Design review of a minibinder against an Acetobacter okinawensis sigma factor

The target was a sigma factor from Acetobacter okinawensis, possibly a single domain of it: MTSWSTLLTTLFRSEQRKVEALARRKCTDPEQAADVMQDAFMGLSRLAEPDAVNNPGRLLFTTALAFCPR

The starting design was a 94-residue minibinder: SLEEVISFAEDFKEWIDKNIGKEDIKKEFISRLSKLIKLLIENAKELDEDFVDVLVYIAEQKLKRYKNSSDLKKRILIAKKVKTLLDLVIDEAN

The predicted pose of the binder on its target:
Amino acid sequence: MTSWSTLLTTLFRSEQRKVEALARRKCTDPEQAADVMQDAFMGLSRLAEPDAVNNPGRLLFTTALAFCPR
Amino acid sequence: SLEEVISFAEDFKEWIDKNIGKEDIKKEFISRLSKLIKLLIENAKELDEDFVDVLVYIAEQKLKRYKNSSDLKKRILIAKKVKTLLDLVIDEAN
């Protein structure tokens, strides 16, 4: 069984560039666009019930894009 | 390996000492890294080295942003995020 930290690390490394590129198109603050994946990783590292997550990749993706300010 | 993580943490302490000028923030980060190193030396348990590497990488990127920022509100926010990251690494090492 792969641990949450291992799975999250794998997703961070494989998805970082893609997520940050999409964030640059959506965020009005370029500094926040550079940070969204880092902030999502930090937040999801503290997740209380990671076993309840059906699609960790989608969760990381949507969490990161939620950090884009309007 | 454990030895590589400890070496990285020692290098990170040196970088903070040389590059972060505000003494209370510098001392806070160095204190956390010293606690991490002590825990790593004392604890022979398994460590998810890849997870810790990502957390440390993120801390380094945020500290570079901190060093380069002149906006006090942004610097305070970045410092809080770095403290959270270091606490996550310490928790992983326990």
């Amino acid at each position: 069984m792969t641990s949450w930290s291992t799975l999250l690390t794998t997703l961070f490394r494989s998805e970082q560039r893609k997520v940050e590129a999409l964030a640059r198109r959506k965020c009005t603050d370029p500094e926040q666009a550079a940070d969204v994946m880092q902030d999502a990783f930090m937040g999801l590292s503290r997740l209380a019930e990671p076993d309840a997550v059906n699609n960790p990749g989608r969760l990381l993706f949507t969490t990161a894009l939620a950090f884009c300010p309007r | 390996s454990l030895e590589e993580v400890i070496s990285f943490a020692e290098d990170f302490k040196e970088w903070i000492d040389k590059n972060i000028g505000k003494e209370d923030i510098k001392k806070e980060f160095i204190s956390r890294l010293s606690k991490l190193i002590k825990l790593l030396i004392e604890n022979a348990k398994e460590l998810d080295e890849d997870f810790v590497d990502v957390l440390v990488y993120i801390a380094e990127q945020k500290l570079k942003r901190y060093k380069n920022s002149s906006d006090l509100k942004k610097r305070i926010l970045i410092a809080k995020k770095v403290k959270t990251l270091l606490d996550l690494v310490i928790d992983e090492a326990n």

The site was mostly helical, with target F12, F41 and M42 forming a hydrophobic patch, E31, D35 and D39 an acidic stretch, and S5, T6 and R13 a polar edge. The binder met it with helices 3 and 4 and the loop before helix 3. All structures and binding outcomes here were computed predictions, not measurements.

With K62→I engineered into the starting design, the binder was predicted to be a looser partner. In helix 3, K62 had formed salt bridges with target D35 and D39 and a hydrogen bond with Q38. Isoleucine can do neither, which probably explains the loss, although the mutant could not be placed reliably on the target.

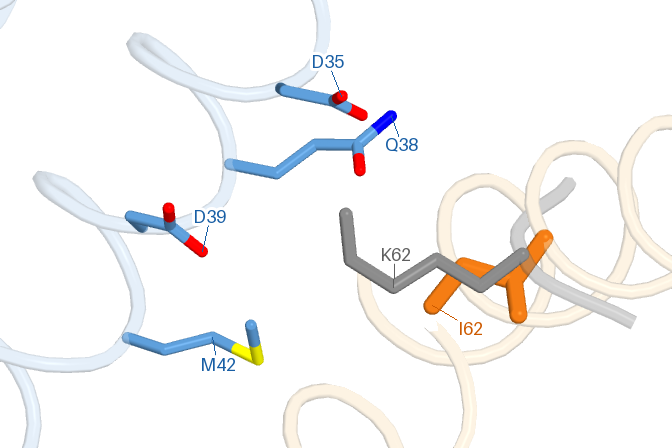
K62→I beside target D35, Q38, D39 and M42, with the old side chain gray, the new one orange and target residues blue. In every panel, a dashed line is a polar contact in that particular model; the text goes by what most predictions agree on, which may be fewer bonds.

For K81→R, binding was expected to fall sharply relative to the starting design. K81, in helix 4, had paired with target D39, and the mutant's binding mode was uncertain. Arginine keeps the charge, so its larger, flatter tip may have been a poor fit.

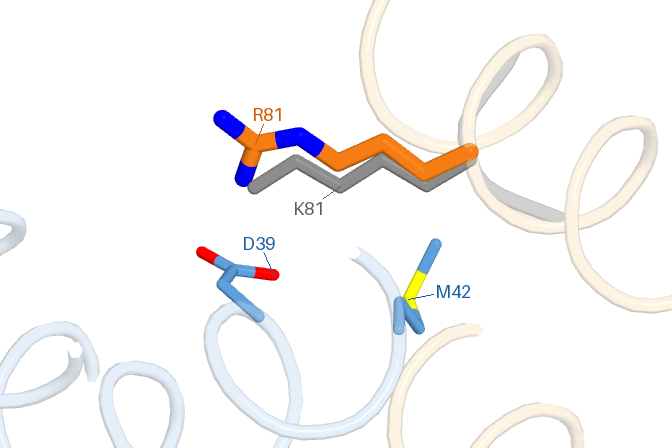
K81→R near target D39 and M42.

I58→W, placed in the starting design, shifted predicted binding very unfavorably. I58 had sat in helix 3 against target F12, Q38 and F41. No dependable complex emerged, and the indole ring was plausibly too large for this central spot.

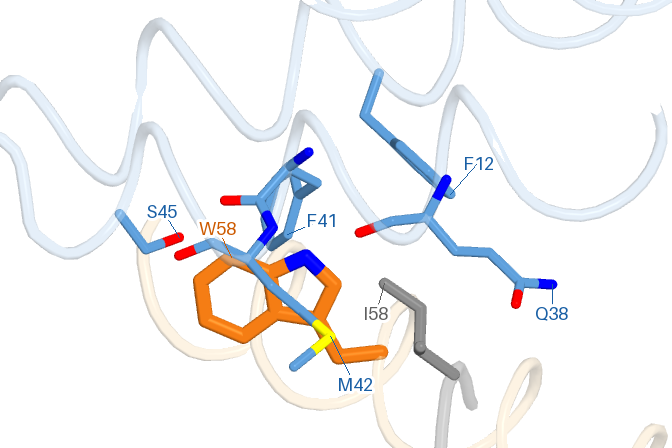
I58→W laid onto the earlier design's pose, with target F12, Q38, F41 and M42.

With S7→K/D48→N/F51→Y applied, predicted binding was greatly enhanced, and this mutant became the best design so far. Position 7, in helix 1, made no lasting target contact before or after. In the loop, N48 kept the hydrogen bonds that D48 had made to target S5 and T6. In helix 3, Y51 lay against target S5, F41 and S45 as phenylalanine had, adding a hydrogen bond to S45. Binder K81 also gained contact with target M42. This mutant alone could not show which mutation mattered.

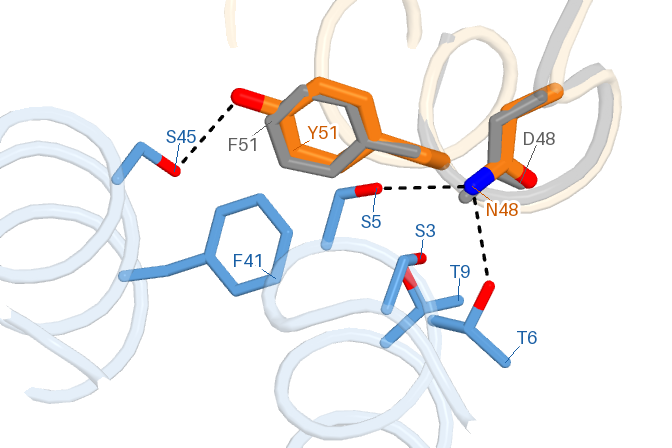
F51→Y and D48→N near target S5, T6, F41 and S45.

Built on that design, L55→M/K62→L/R65→D made a much looser partner in the prediction and gave no trustworthy pose. All three positions lay in helix 3. L55 had touched target F41, K62 had bridged D35 and D39, and R65 had paired with E31 and D35. Losing positive charges and bringing a carboxylate to the acidic stretch was a likely cause, though the mutations could not be separated.

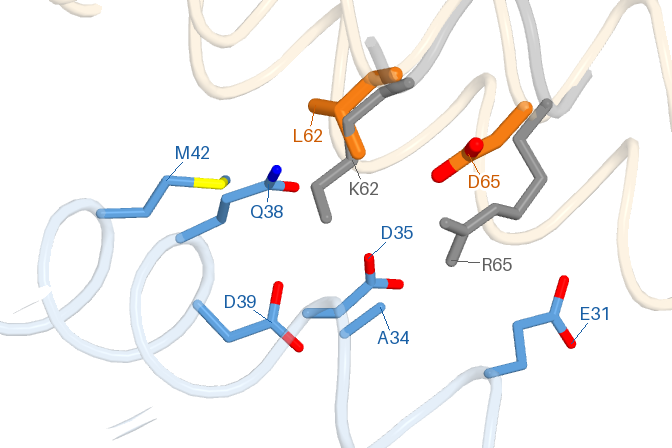
R65→D and K62→L laid onto the earlier design's pose, with target E31, D35, Q38 and D39.

For V54→A/K62→F/K81→R, binding was expected to drop far below that of the best design so far. V54, in helix 3, had rested against target F12 and F41, and alanine would cover less of those rings. Both lysines that paired with target D39 were also replaced. The placement was unreliable, and any of these mutations could have contributed.

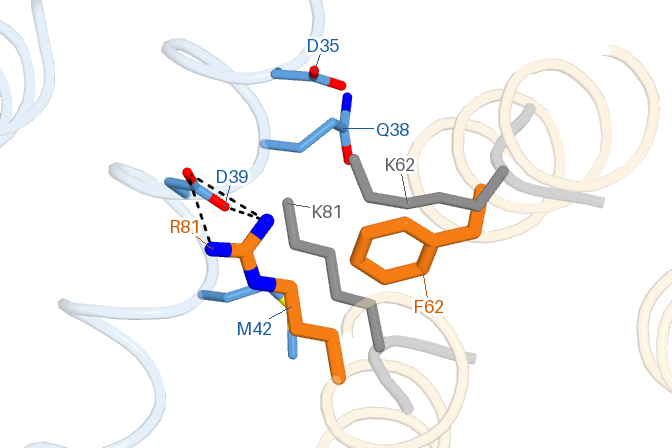
K62→F and K81→R near target D35, Q38, D39 and M42.

K81→E shifted computed binding unfavorably. The lysine had paired with target D39 and touched M42, whereas glutamate put a like charge beside D39. Binder K62 lost its bonds to target D35 and Q38, and binder L55 left F41. New contacts from binder D53 to R13 and Y57 to F12 and Q16 apparently did not compensate. Repulsion was plausible, but charge alone could not explain why arginine had cost more in the starting design.

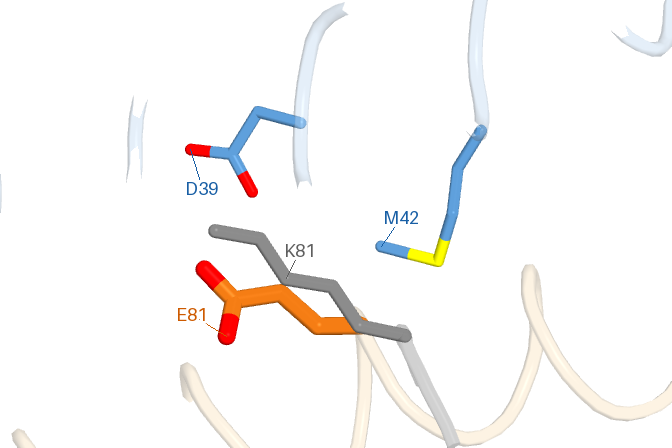
K81→E near target D39 and M42.

With L88→Y applied, modelled binding was greatly reduced. In helix 4, leucine had touched target S45, and tyrosine reached M42 and R46 as well. Binder D91 gained a salt bridge to R46 and Y57 met F12, while binder R65 and K81 lost their packing against E31 and M42, respectively. The ring may have disturbed the fit of helix 4, but the contacts did not account for so large a drop.

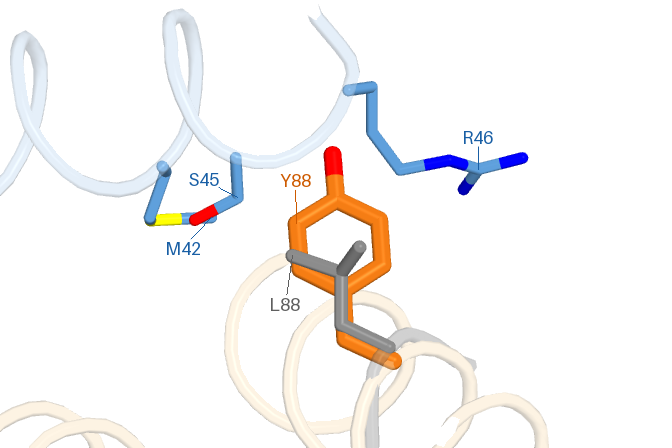
L88→Y against target M42, S45 and R46.

D50→K/L55→F/K81→H was predicted to give the target a far looser partner, with no convincing binding mode. In helix 3, D50 had only grazed target T9 and R13, and lysine would bring a positive charge near that arginine. Phenylalanine added bulk where L55 had met target F41, and a mostly neutral histidine would pair poorly with D39. The individual effects remained unknown.

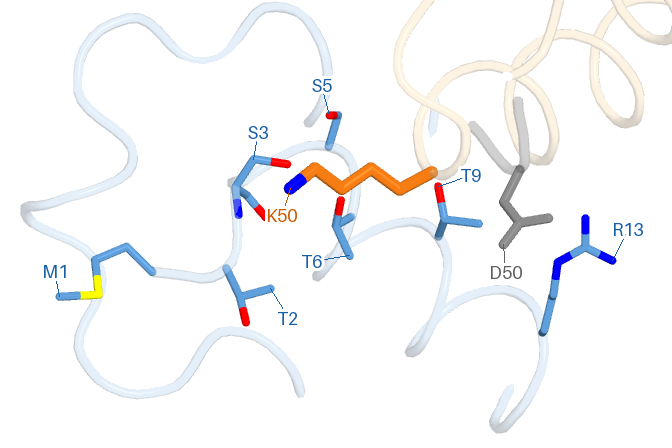
D50→K laid onto the earlier design's pose, with target T6, T9 and R13.

For R65→E, binding was expected to decrease steeply. Arginine had lain along target E31, hydrogen-bonded to its backbone and formed salt bridges with E31 and D35. Glutamate instead set a negative charge next to D35. Binder Y57 gained contacts, but the links from binder K62 to D39, Y51 to S45 and L55 to F41 disappeared. As with the earlier aspartate, the acidic stretch seemed to disfavor an acid here.

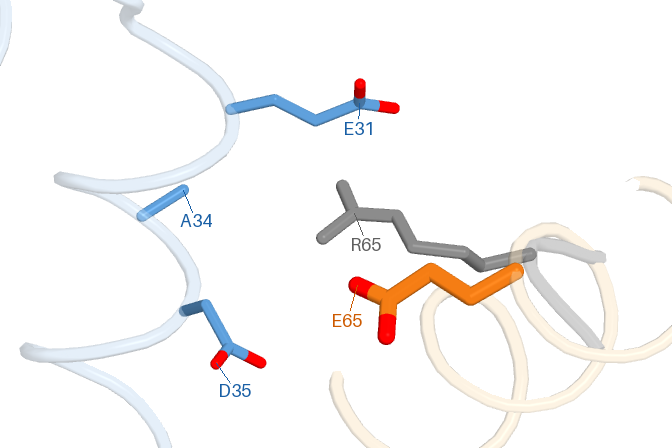
R65→E near target E31, A34 and D35.

Y51→F shifted predicted binding favorably and was carried forward in the best design so far. The restored phenylalanine still lay against target S5, F41 and S45, without the hydrogen bond to S45. Binder D53 gained a salt bridge to target R13 and Y57 engaged F12 and Q16, while binder L55 left F41 and K81 left M42. The hydroxyl was therefore dispensable, perhaps because its bond did not repay the cost of shedding water. The earlier gain evidently came from S7→K, D48→N or both, for reasons the contacts did not reveal.

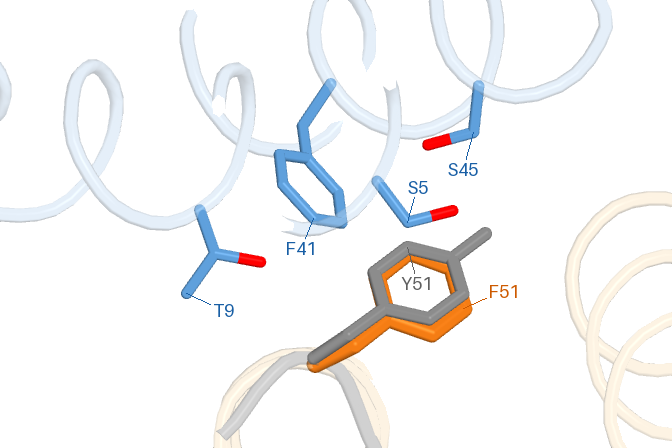
Y51→F against target S5, T9, F41 and S45.

With L55→R/I58→S/K81→A applied to this design, computed binding was severely reduced and the complex was poorly defined. L55 had only brushed target F41, but I58 had nestled against Q38, F41 and M42, and K81 had paired with D39. Putting polar groups by the hydrophobic patch and removing that salt bridge could each have been costly.

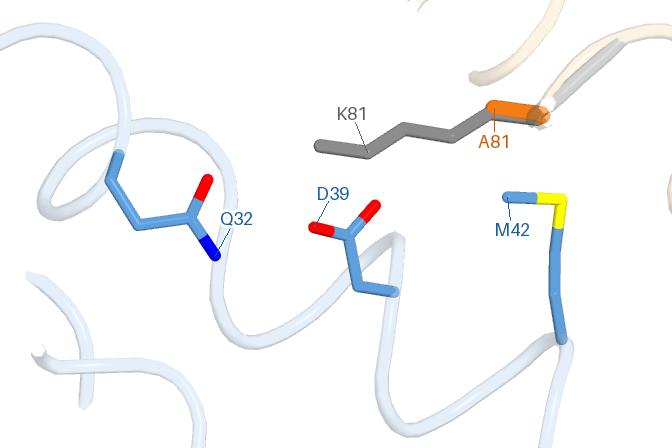
K81→A laid onto the earlier design's pose, with target Q32, D39 and M42.

K62→F alone made a much looser partner in the model. The ring found target M42 but gave up the lysine's bonds to D35, D39 and Q38, and binder D50 lost its packing against R13. As isoleucine had suggested, a hydrophobic side chain seemed a poor substitute among these polar groups.

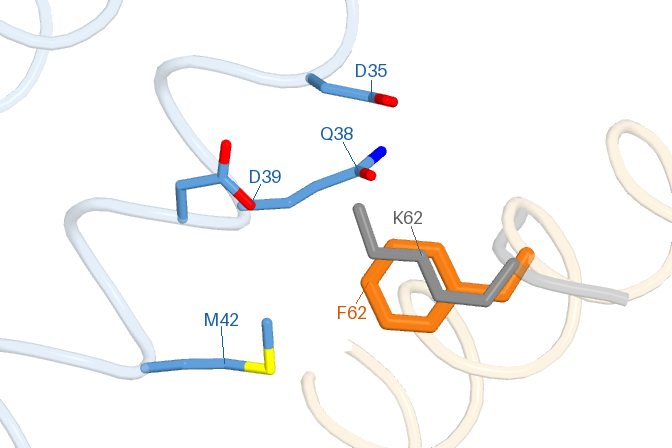
K62→F near target D35, Q38, D39 and M42.

For K62→E/L88→F/D91→S, binding was expected to decline heavily, and the binder's position was unresolved. Glutamate would face target D35 and D39 with a like charge. Phenylalanine enlarged a leucine that had fitted against target M42, S45 and R46, and serine removed the charge that had paired D91, in helix 4, with R46. No single mutation could be blamed.

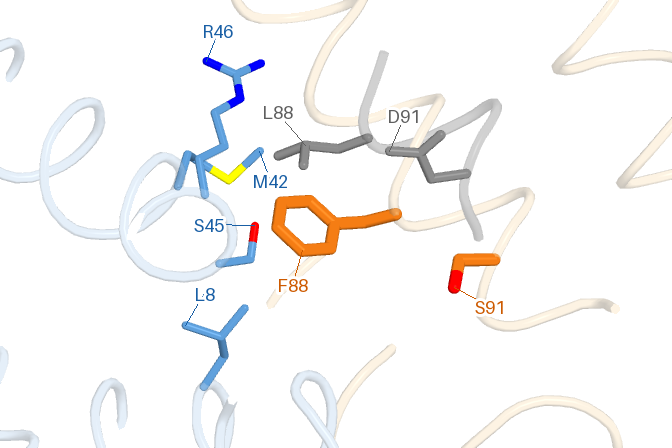
L88→F and D91→S near target M42, S45 and R46.

D53→P moved predicted binding in an unfavorable direction. The aspartate had formed a salt bridge with target R13, which proline scarcely reached. Binder D50 also lost its hold on R13, and N48 its hydrogen bond to target T6. Proline lacks a backbone amide hydrogen, so it may have distorted helix 3 besides removing the charge.

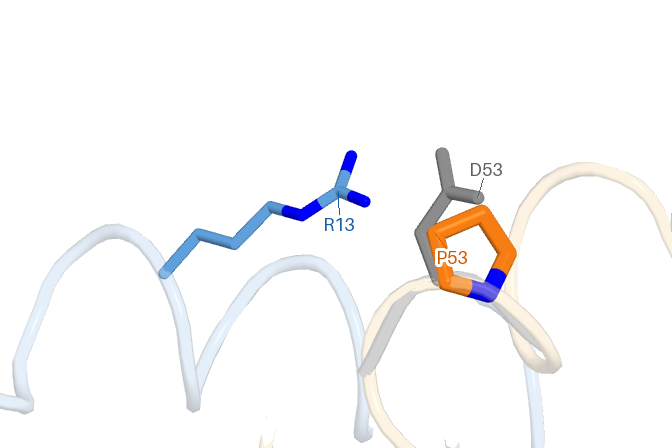
D53→P beside target R13.

With D50→L/Q61→N/K62→F applied, modelled binding was sharply reduced and no credible pose was found. Leucine could not keep the salt bridge from D50 to target R13, and asparagine shortened Q61, which had leaned from helix 3 onto target Q38. K62→F had been very costly by itself, so little could be inferred about the other two.

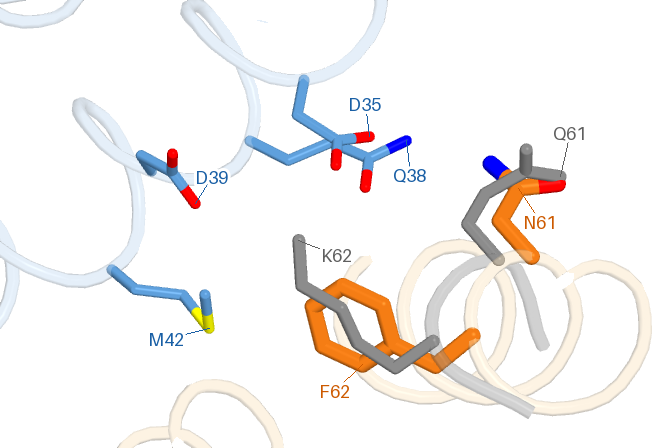
K62→F and Q61→N near target D35, Q38, D39 and M42.

K81→I was predicted to leave the binder a far looser partner, without a dependable placement. Lysine had both lain against target D39 and paired with its charge, which a short, branched hydrocarbon cannot do. Together with the arginine and glutamate mutants, this suggested that both the shape and the charge of lysine mattered.

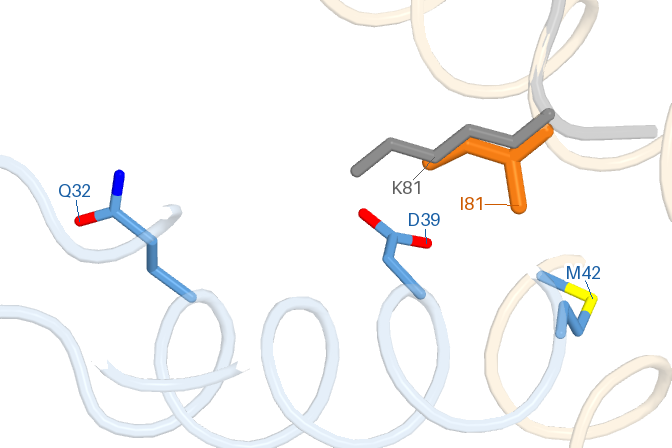
K81→I near target Q32, D39 and M42.

The best design overall differed from the start only by S7→K/D48→N, and was predicted to bind far better, with a confidently modelled interface: SLEEVIKFAEDFKEWIDKNIGKEDIKKEFISRLSKLIKLLIENAKELNEDFVDVLVYIAEQKLKRYKNSSDLKKRILIAKKVKTLLDLVIDEAN

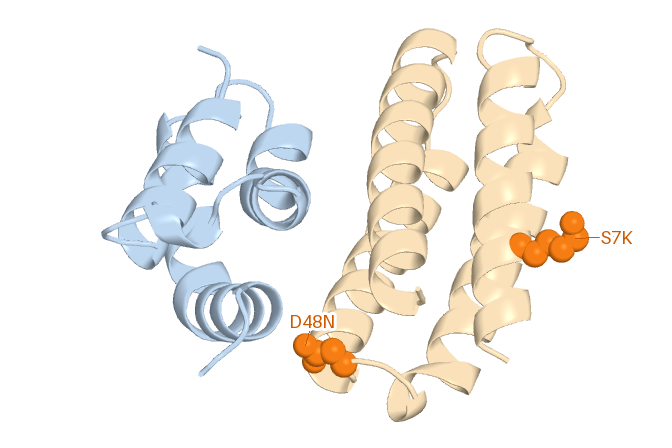
The final complex, with the target pale blue, the binder pale orange and the side chains that differ from the start as orange spheres.

For this target, the predictions favored a hydrophobic center flanked by complementary charges. Binder F51, V54, Y57 and I58 covered target F12 and F41, while T84, L85 and L88 covered M42. Phenylalanine was preferred to tyrosine at 51, and larger rings at 58 or 88 fared badly. The acidic stretch of target E31, D35 and D39 was best met by binder K62, R65 and K81, supported by the untested K74. Acids at 65 or 81, hydrophobic residues at 62 or 81, and even arginine at 81 were disfavored.

At the edges, binder D50 and D53 paired with target R13, and D87 and D91 with target R46. The predictions argued against proline at 53, while support for the other acids rested on contacts or combined mutations. They favored keeping binder K7 and N48 together, since their contributions were never separated.